The target, a flavodoxin from Bacillota: MIKLKKMVIMLAKVMIVYASMTGNTEEIADILGEELEKYDIEVEIEECISVTPEDLLEYDGALIGGYTYDDGQLPDEFVDFYEDMADVDFSGMVCASFGSGDTFYDEFCLTVDLVETRLKEQGATVPVAGFKVDLDPDEDDVAKAEEYAKTYANALLGNA

The starting design, a 79-residue minibinder with four helices: DRERFLRQLREIFRRYRRPIRRAGARGDEEEVLELRRREGAELLRHFEKYPGLALAREFAERVRRRLRDPELARRGFFP

Predicted complex (target, then binder):
């Protein structure tokens, strides 16, 4: 007997790409992905070293995350992905950025802002400001990430 | 080996993540600090295993600096 669950058509497909040193940004990615799945969105989650920005073009949307080390330093492993984004046309995609940083420094979550700006420059629809977390996500951060995912999902699906 | 160093580092953070979050949700700032001090001590022991890796030395300096200030230690060590 074929299970009915396998016949459900997903409303959209999203890639979440992240760079994470300590697991903070990875946890944000996991929370976002789990919440998006509640809206019948198919989610794939990958580390930035495993994919290229061109790979994202097969998806309806992408959320791109990276931590910010010290005062405005991008993750070393993310630099190539970020630079290669400038060669890709994201028109037609709904995208967002996220990540962790450290409010001790003036350049809090600069990686999130740089990704958001580049997504817009390369033609993506960016419906919400980048999602930022100070160091380890606490319970309030988890709740805010879930709400962020809901807002993103509504924007992605609102034209359907 | 940088990959092994980082993989083992992430395992340390994974073990402390939920206990620290639970203590924080209860508002138990003393327990959060105690857990951060345990985490910091484990991190420093881990970094000592990699004396030839510049990244490990840099991370050790960061952890030691933050442990000296309880307010910073409670917040954590890395983004």
């Amino acid at each position: 007997m074929i299970k009915l669950k396998k016949m459900v058509i997903m409303l959209a497909k999203v890639m979440i790409v992240y760079a994470s040193m300590t697991g903070n940004t990875e946890e944000i990615a996991d929370i976002l992905g789990e919440e998006l799945e509640k809206y019948d969105i198919e989610v794939e989650i990958e580390e930035c070293i495993s994919v290229t920005p061109e790979d994202l073009l097969e998806y309806d949307g992408a959320l791109i995350g990276g931590y910010t080390y010290d005062d405005g330093q991008l993750p070393d492993e993310f630099v190539d992905f970020y630079e290669d984004m400038a060669d890709v046309d994201f028109s037609g995609m709904v995208c967002a950025s996220f990540g962790s940083g450290d409010t001790f420094y003036d350049e809090f979550c600069l990686t999130v802002d740089l990704v958001e700006t580049r997504l817009k420059e390369q033609g993506a629809t960016v419906p919400v400001a980048g999602f930022k977390v100070d160091l380890d996500p606490d319970e309030d951060d988890v709740a805010k990430a879930e709400e962020y995912a809901k807002t993103y999902a509504n924007a992605l699906l609102g034209n359907a | 080996d940088r990959e092994r160093f980082l993989r083992q580092l992430r395992e340390i953070f994974r073990r402390y993540r939920r206990p620290i979050r639970r203590a924080g949700a209860r508002g138990d700032e003393e327990e959060v600090l105690e857990l951060r001090r345990r985490e910091g001590a484990e991190l420093l022991r881990h970094f000592e295993k990699y004396p030839g890796l510049a990244l490990a030395r840099e991370f050790a300096e960061r952890v030691r600096r933050r442990l000296r200030d309880p307010e910073l230690a409670r917040r954590g060590f890395f983004p």

The site was built mostly from target loops. M21, T22 and Y69 offered surface for packing, surrounded by acidic residues including E27, D70, D102, D134 and D136. The binder met those acids with arginines, laid helix 1 across target M21 and T22, and brought its C-terminal residues, F78 and P79, up against target T22 and its surroundings.

Every structure and every effect on binding below came from computational prediction, not measurement. Each variant was made from the best design up to that point, called the template, and compared with it.

## Variant 1: R10M/F78I

Binder R10, on helix 1, hydrogen-bonded to the backbone of target S20 and M21, while F78 in the tail rested on target T22. The thing to know about R10M/F78I is that it weakened the predicted interaction.

I78 kept the contacts of the phenylalanine. M10 lay against target T22 and G23 but could not donate the arginine's hydrogen bonds. That loss was a plausible cause, though neither substitution was tried alone.

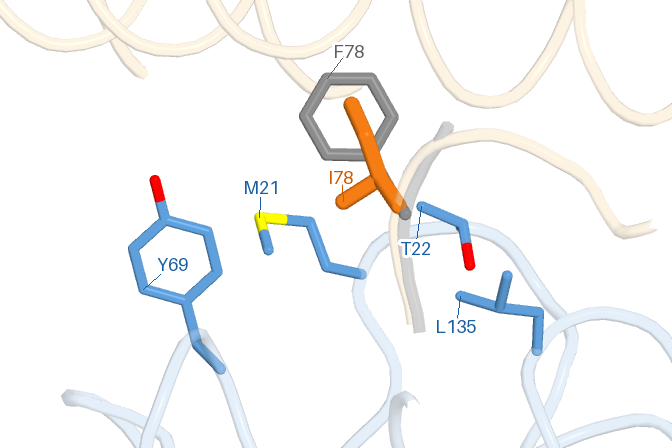
F78I beside target M21, T22, Y69 and L135, with the old side chain in gray, the new one in orange and target residues in blue. These views use one predicted model apiece and draw its polar contacts as dashes; only those that persist from model to model count as bonds in the text.

## Variant 2: R62H

R62, on binder helix 3, formed salt bridges with target D70 and D102 and a hydrogen bond to Y105. With R62H, the prediction was for a poorer binder than the template.

H62 only grazed target Y105, and the salt bridges were gone. Histidine is shorter and mostly neutral, so it probably lacked both the reach and the charge for this acidic patch.

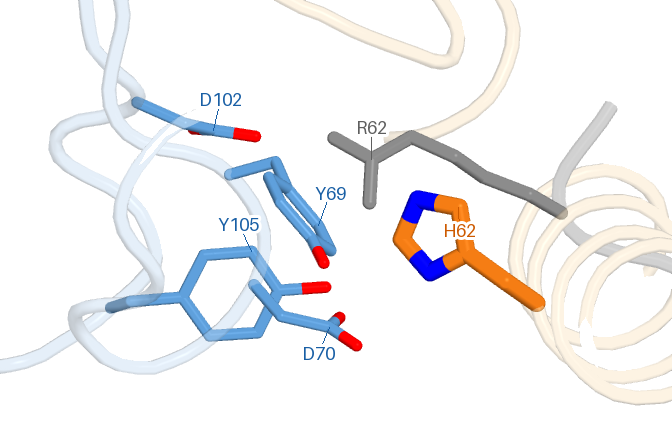
R62H with target Y69, D70, D102 and Y105.

## Variant 3: L6W/P79E

L6, on binder helix 1, brushed target M21, and the terminal P79 sat against target T68, Y69 and G101. In the L6W/P79E mutant, modelled binding was greatly diminished.

The binder shifted, with W6 meeting target M21, D76 and E77. E79 hydrogen-bonded to target T22 but lost the proline's packing. The tryptophan's bulk, the extra negative charge on an acidic surface, or both could have been responsible.

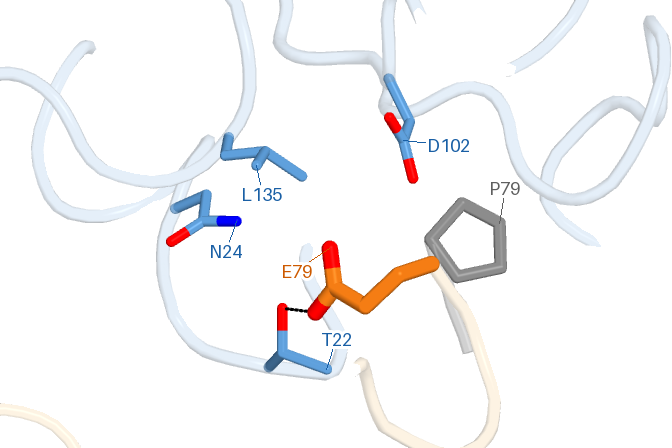
P79E with target T22, N24, D102 and L135, the old binder laid onto the new pose.

## Variant 4: F78Y

Binder F78 leaned on target T22 and hydrogen-bonded through its backbone to target N24. The thing to know about F78Y is that it sharply weakened the computed interaction.

Y78 made the same contacts, so the local picture did not explain the drop. Elsewhere, binder R10 lost its packing with target T22, and binder E58 its hydrogen bond to target Y69. The added hydroxyl may have disturbed the wider fit.

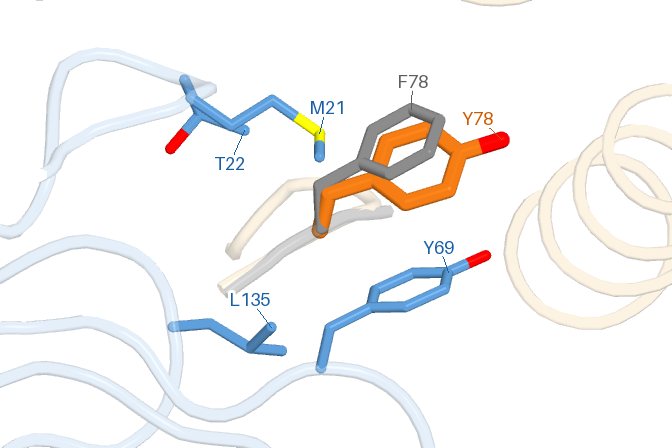
F78Y with target M21, T22, Y69 and L135.

## Variant 5: F13R

F13, on binder helix 1, rested its ring on target T22. F13R in the binder: predicted to be a better binder than the template, so it was carried forward.

R13 hydrogen-bonded to target N24 and the backbone of T22, and formed a salt bridge with D136. Those polar partners apparently suited a long, positive donor better than a ring, even though binder R66 and R75 lost their salt bridges to target D102.

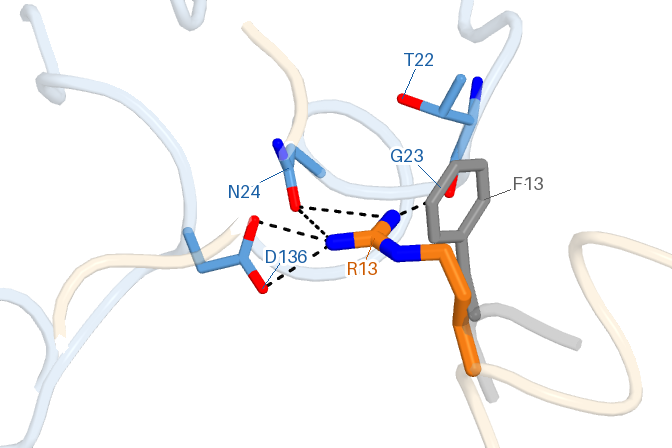
F13R with target T22, G23, N24 and D136.

## Variant 6: R13E/R75Y

Binder R13 now linked target T22, N24 and D136, while R75, on helix 4, held target D134 by a salt bridge and a bond to its backbone. For the R13E/R75Y mutant, predicted binding fell steeply.

The binder adopted a different pose, with no stable partner for E13 and with Y75 against target D70, D71 and Y105. Removing positive charges opposite the target's aspartates, and reversing one, likely undermined the original placement.

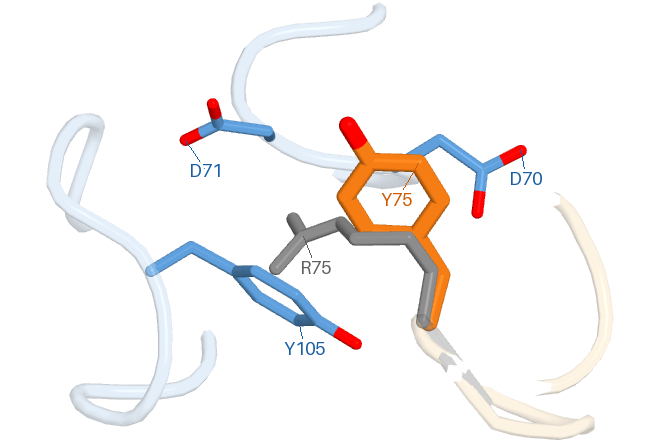
R75Y with target D70, D71 and Y105, the old binder laid onto the new pose.

## Variant 7: F78H/P79T

In the template's tail, F78 lay on target T22 and P79 on target Y69 and G101. The main point about F78H/P79T is that it left the modelled interaction much weaker.

H78 retained the old contacts. T79 met target G101 and D102 but not Y69, and binder R62 lost its salt bridge to target D70. A more polar tail may have suited this spot poorly, but the two effects could not be separated.

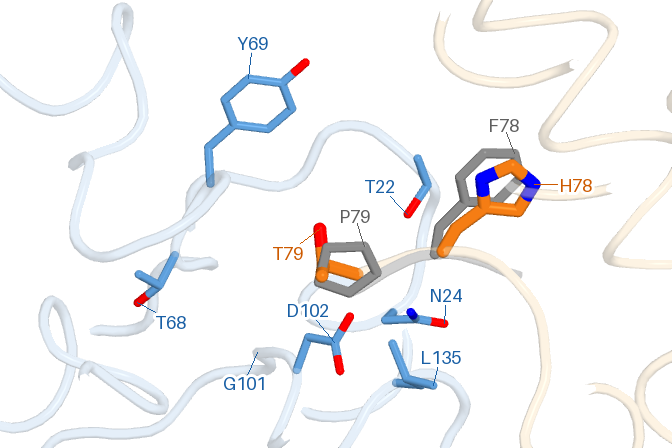
F78H/P79T with target T22, N24, T68, Y69, G101, D102 and L135.

## Variant 8: R13I/P79F

Binder R13 made polar contacts with target T22, N24 and D136, and P79 nestled against target Y69 and G101. R13I/P79F gave a binder predicted to be on par with the template, which was kept.

I13 hardly reached the target, but binder R17 picked up target N24 and D136. F79 extended the tail's packing to target M21 and Y67. These gains may have offset the loss of R13.

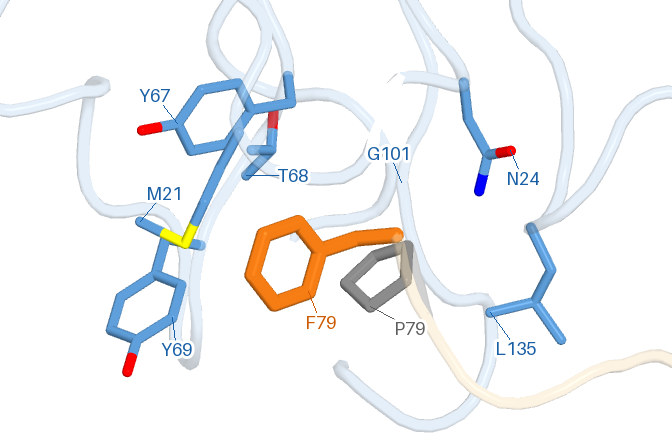
P79F with target M21, N24, Y67, T68, Y69, G101 and L135.

## Variant 9: R18E/R66Y

R18, on binder helix 1, had no lasting target contact, and R66, on helix 3, only skimmed target L135. In the R18E/R66Y mutant, computed binding was enhanced, and both substitutions joined F13R in the template.

Y66 lay against target L135 and hydrogen-bonded to D102, a good use of a ring tipped with a hydroxyl. Binder R65 also gained a hydrogen bond to target Y105. E18 found no steady partner, making Y66 the likelier contributor, though no variant isolated it.

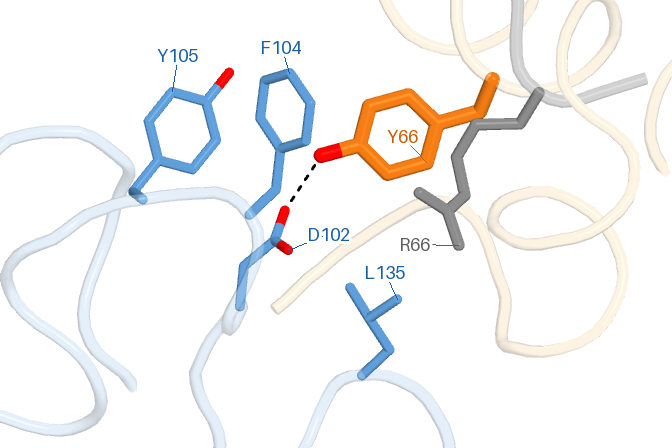
R66Y with target D102, F104, Y105 and L135.

## Variant 10: F77Q

F77, in the binder's tail, made only glancing contact with target L135. The thing to know about F77Q is that it greatly weakened the predicted interaction.

Q77 brushed target L135 and D136, which explained little. Farther away, binder R21 lost its hold on target E27, P137 and E139. Perhaps the phenylalanine had supported the binder's own shape, and through it the placement of helix 1.

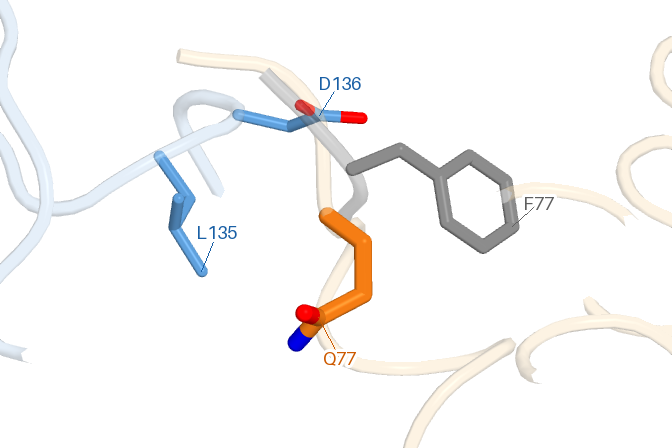
F77Q with target L135 and D136.

## Variant 11: R36Y/L55F

R36, on binder helix 2, formed a salt bridge with target D136, and L55, on helix 3, just reached target M21. R36Y/L55F in the binder: expected to bind more poorly than the template.

Y36 hydrogen-bonded to target D136, and binder R17 gained a salt bridge there. F55 had no consistent contact, and nearby F59 came off target T22 and Y69. Either the lost charge or the lost packing could have accounted for the decline.

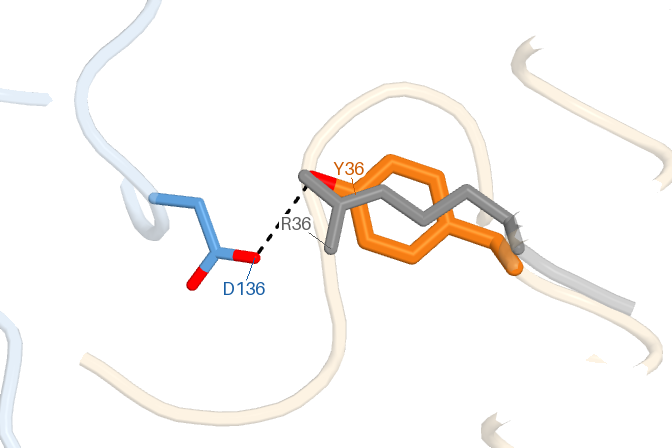
R36Y with target D136.

## Variant 12: R10K/G76K

Binder R10 touched target T22 and bonded to the backbone of M21, while G76, in the tail, grazed target L135 and D136. The R10K/G76K mutant had severely diminished binding in the prediction.

The new contacts looked attractive and did not explain this. K10 bonded to the backbone of target S20, and K76 formed salt bridges with target D138 and D141. However, binder R21 lost target P137 and E139. Replacing the glycine may have strained the tail, or lysine may have been a poor stand-in at position 10.

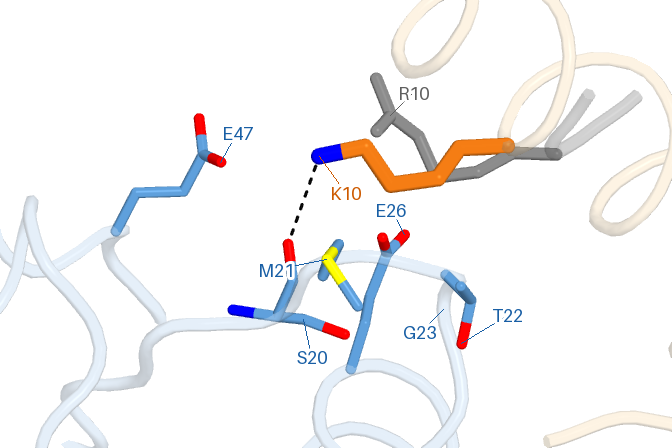
R10K with target S20, M21, T22, G23, E26 and E47.

## Variant 13: R17D/P79M

R17, on binder helix 1, was salt-bridged to target E27, and P79 fitted against target T68, Y69 and G101. What matters about R17D/P79M is that it made the computed interaction far weaker.

M79 still found packing, against target Y67, Y69 and G101. D17, however, placed a negative charge near target E27 and D136. Repulsion was the more obvious explanation, although a cost from the methionine could not be excluded.

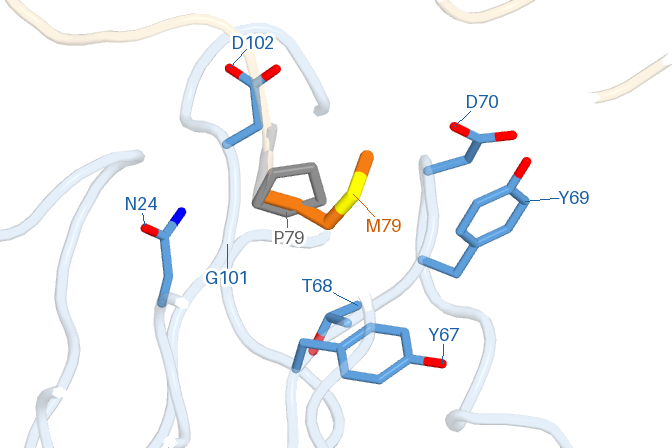
P79M with target N24, Y67, T68, Y69, D70, G101 and D102.

## Variant 14: R36L

Binder R36 lay along target D136 and paired with its charge. With R36L, the design was predicted to be a far poorer binder than the template.

It could not be placed reliably on the target, so there were no new contacts to interpret. Leucine offers an aspartate neither a charge nor a hydrogen bond. The milder decline of the variant carrying Y36, which kept a hydrogen bond, fitted the idea that this position needed a polar group.

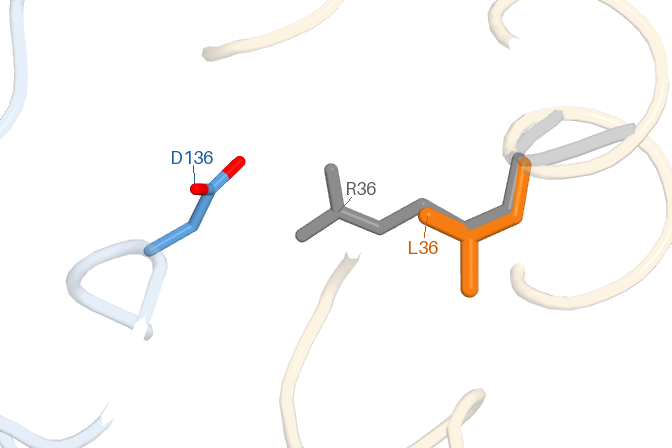
R36L with target D136, the variant laid onto the earlier design's pose.

## Variant 15: L55R

Binder L55 had only marginal contact with target M21. In the L55R mutant, modelled binding was preserved, and the template stayed as it was.

R55 settled against target M21 but formed no salt bridge. Extra positive charge seemed to bring little without an acid to pair with.

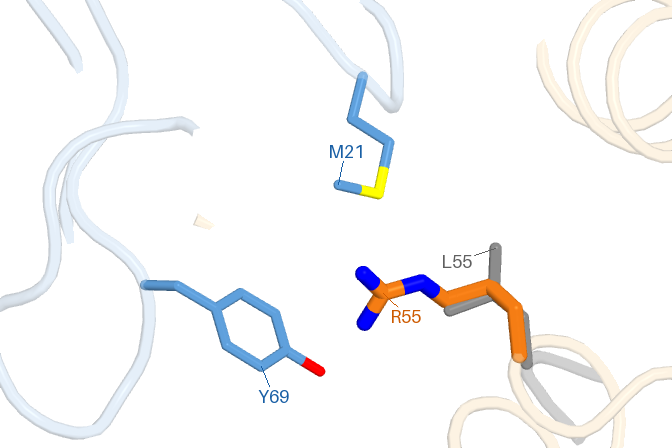
L55R with target M21 and Y69.

## Variant 16: R13K

Binder R13 hydrogen-bonded to target N24 and the T22 backbone, and paired with D136. The thing to know about R13K is that it left the predicted interaction essentially unchanged, so R13 stayed.

K13 reproduced all of those contacts. This suggested that the position called for a long, positive donor rather than arginine in particular.

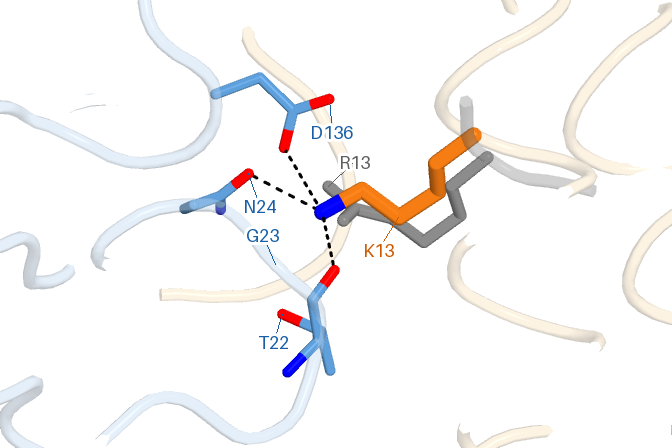
R13K with target T22, G23, N24 and D136.

## Variant 17: E58Q

E58, on binder helix 3, lightly brushed target Y69. E58Q in the binder: computed to be about level with the template, and not carried forward.

Q58 had no persistent target contact, while binder Y66 gained some packing against target D102. Position 58 was probably too loosely engaged for its charge to matter much.

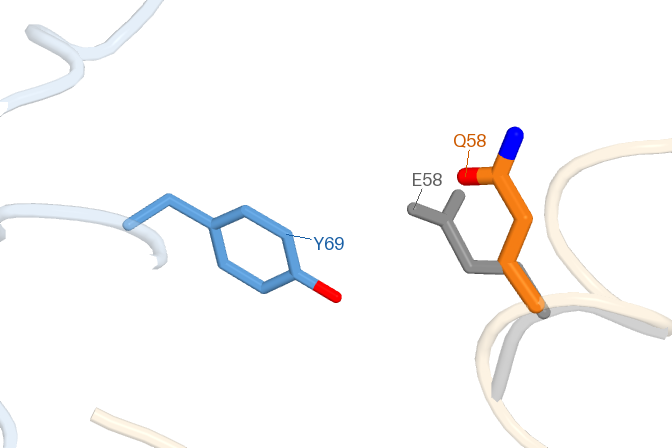
E58Q with target Y69.

## The best design and what the target wants

The best design overall was F13R/R18E/R66Y, predicted to bind far better than the start, with a confidently modelled interface.

Its sequence: DRERFLRQLREIRRRYREPIRRAGARGDEEEVLELRRREGAELLRHFEKYPGLALAREFAERVRRYLRDPELARRGFFP

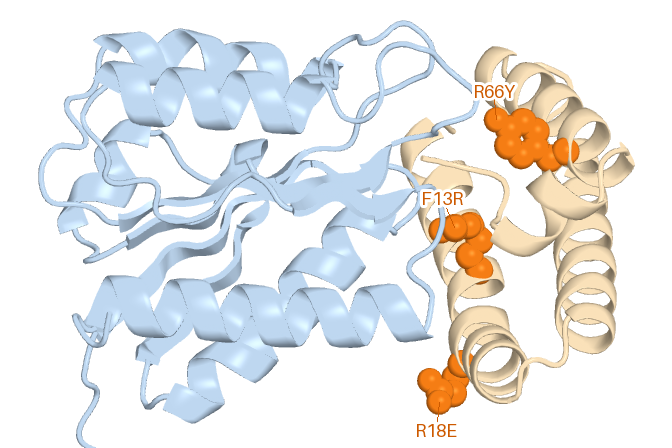
The whole final complex, with the target in pale blue, the binder in pale orange and the side chains that differ from the start as orange spheres.

The predictions favored long, positive side chains placed to meet particular target acids: binder R13 and R36 at target D136, R17 and R21 at E27, R62 at D70 and D102, and R75 at D134. Lysine served about as well at binder position 13. They also favored keeping binder R10 against the target backbone at M21. Tyrosine at binder position 66, which arrived together with E18, appeared to suit the boundary between target D102 and L135.

Around target M21, T22 and Y69, the predictions favored nonpolar packing, supplied by binder F59, F78 and P79. Binder positions 77 and 78 did best as phenylalanine, even though F77 scarcely met the target. Phenylalanine at 79 was tolerated alongside R13I, and positions 55 and 58 each accepted a single substitution with little effect.

On this evidence, the things to avoid were acids facing the target's acids, shorter neutral replacements for R36 or R62, and more polar residues in the tail. New salt bridges alone did not guarantee better predicted binding, so any gain needed weighing against what the rest of the interface lost.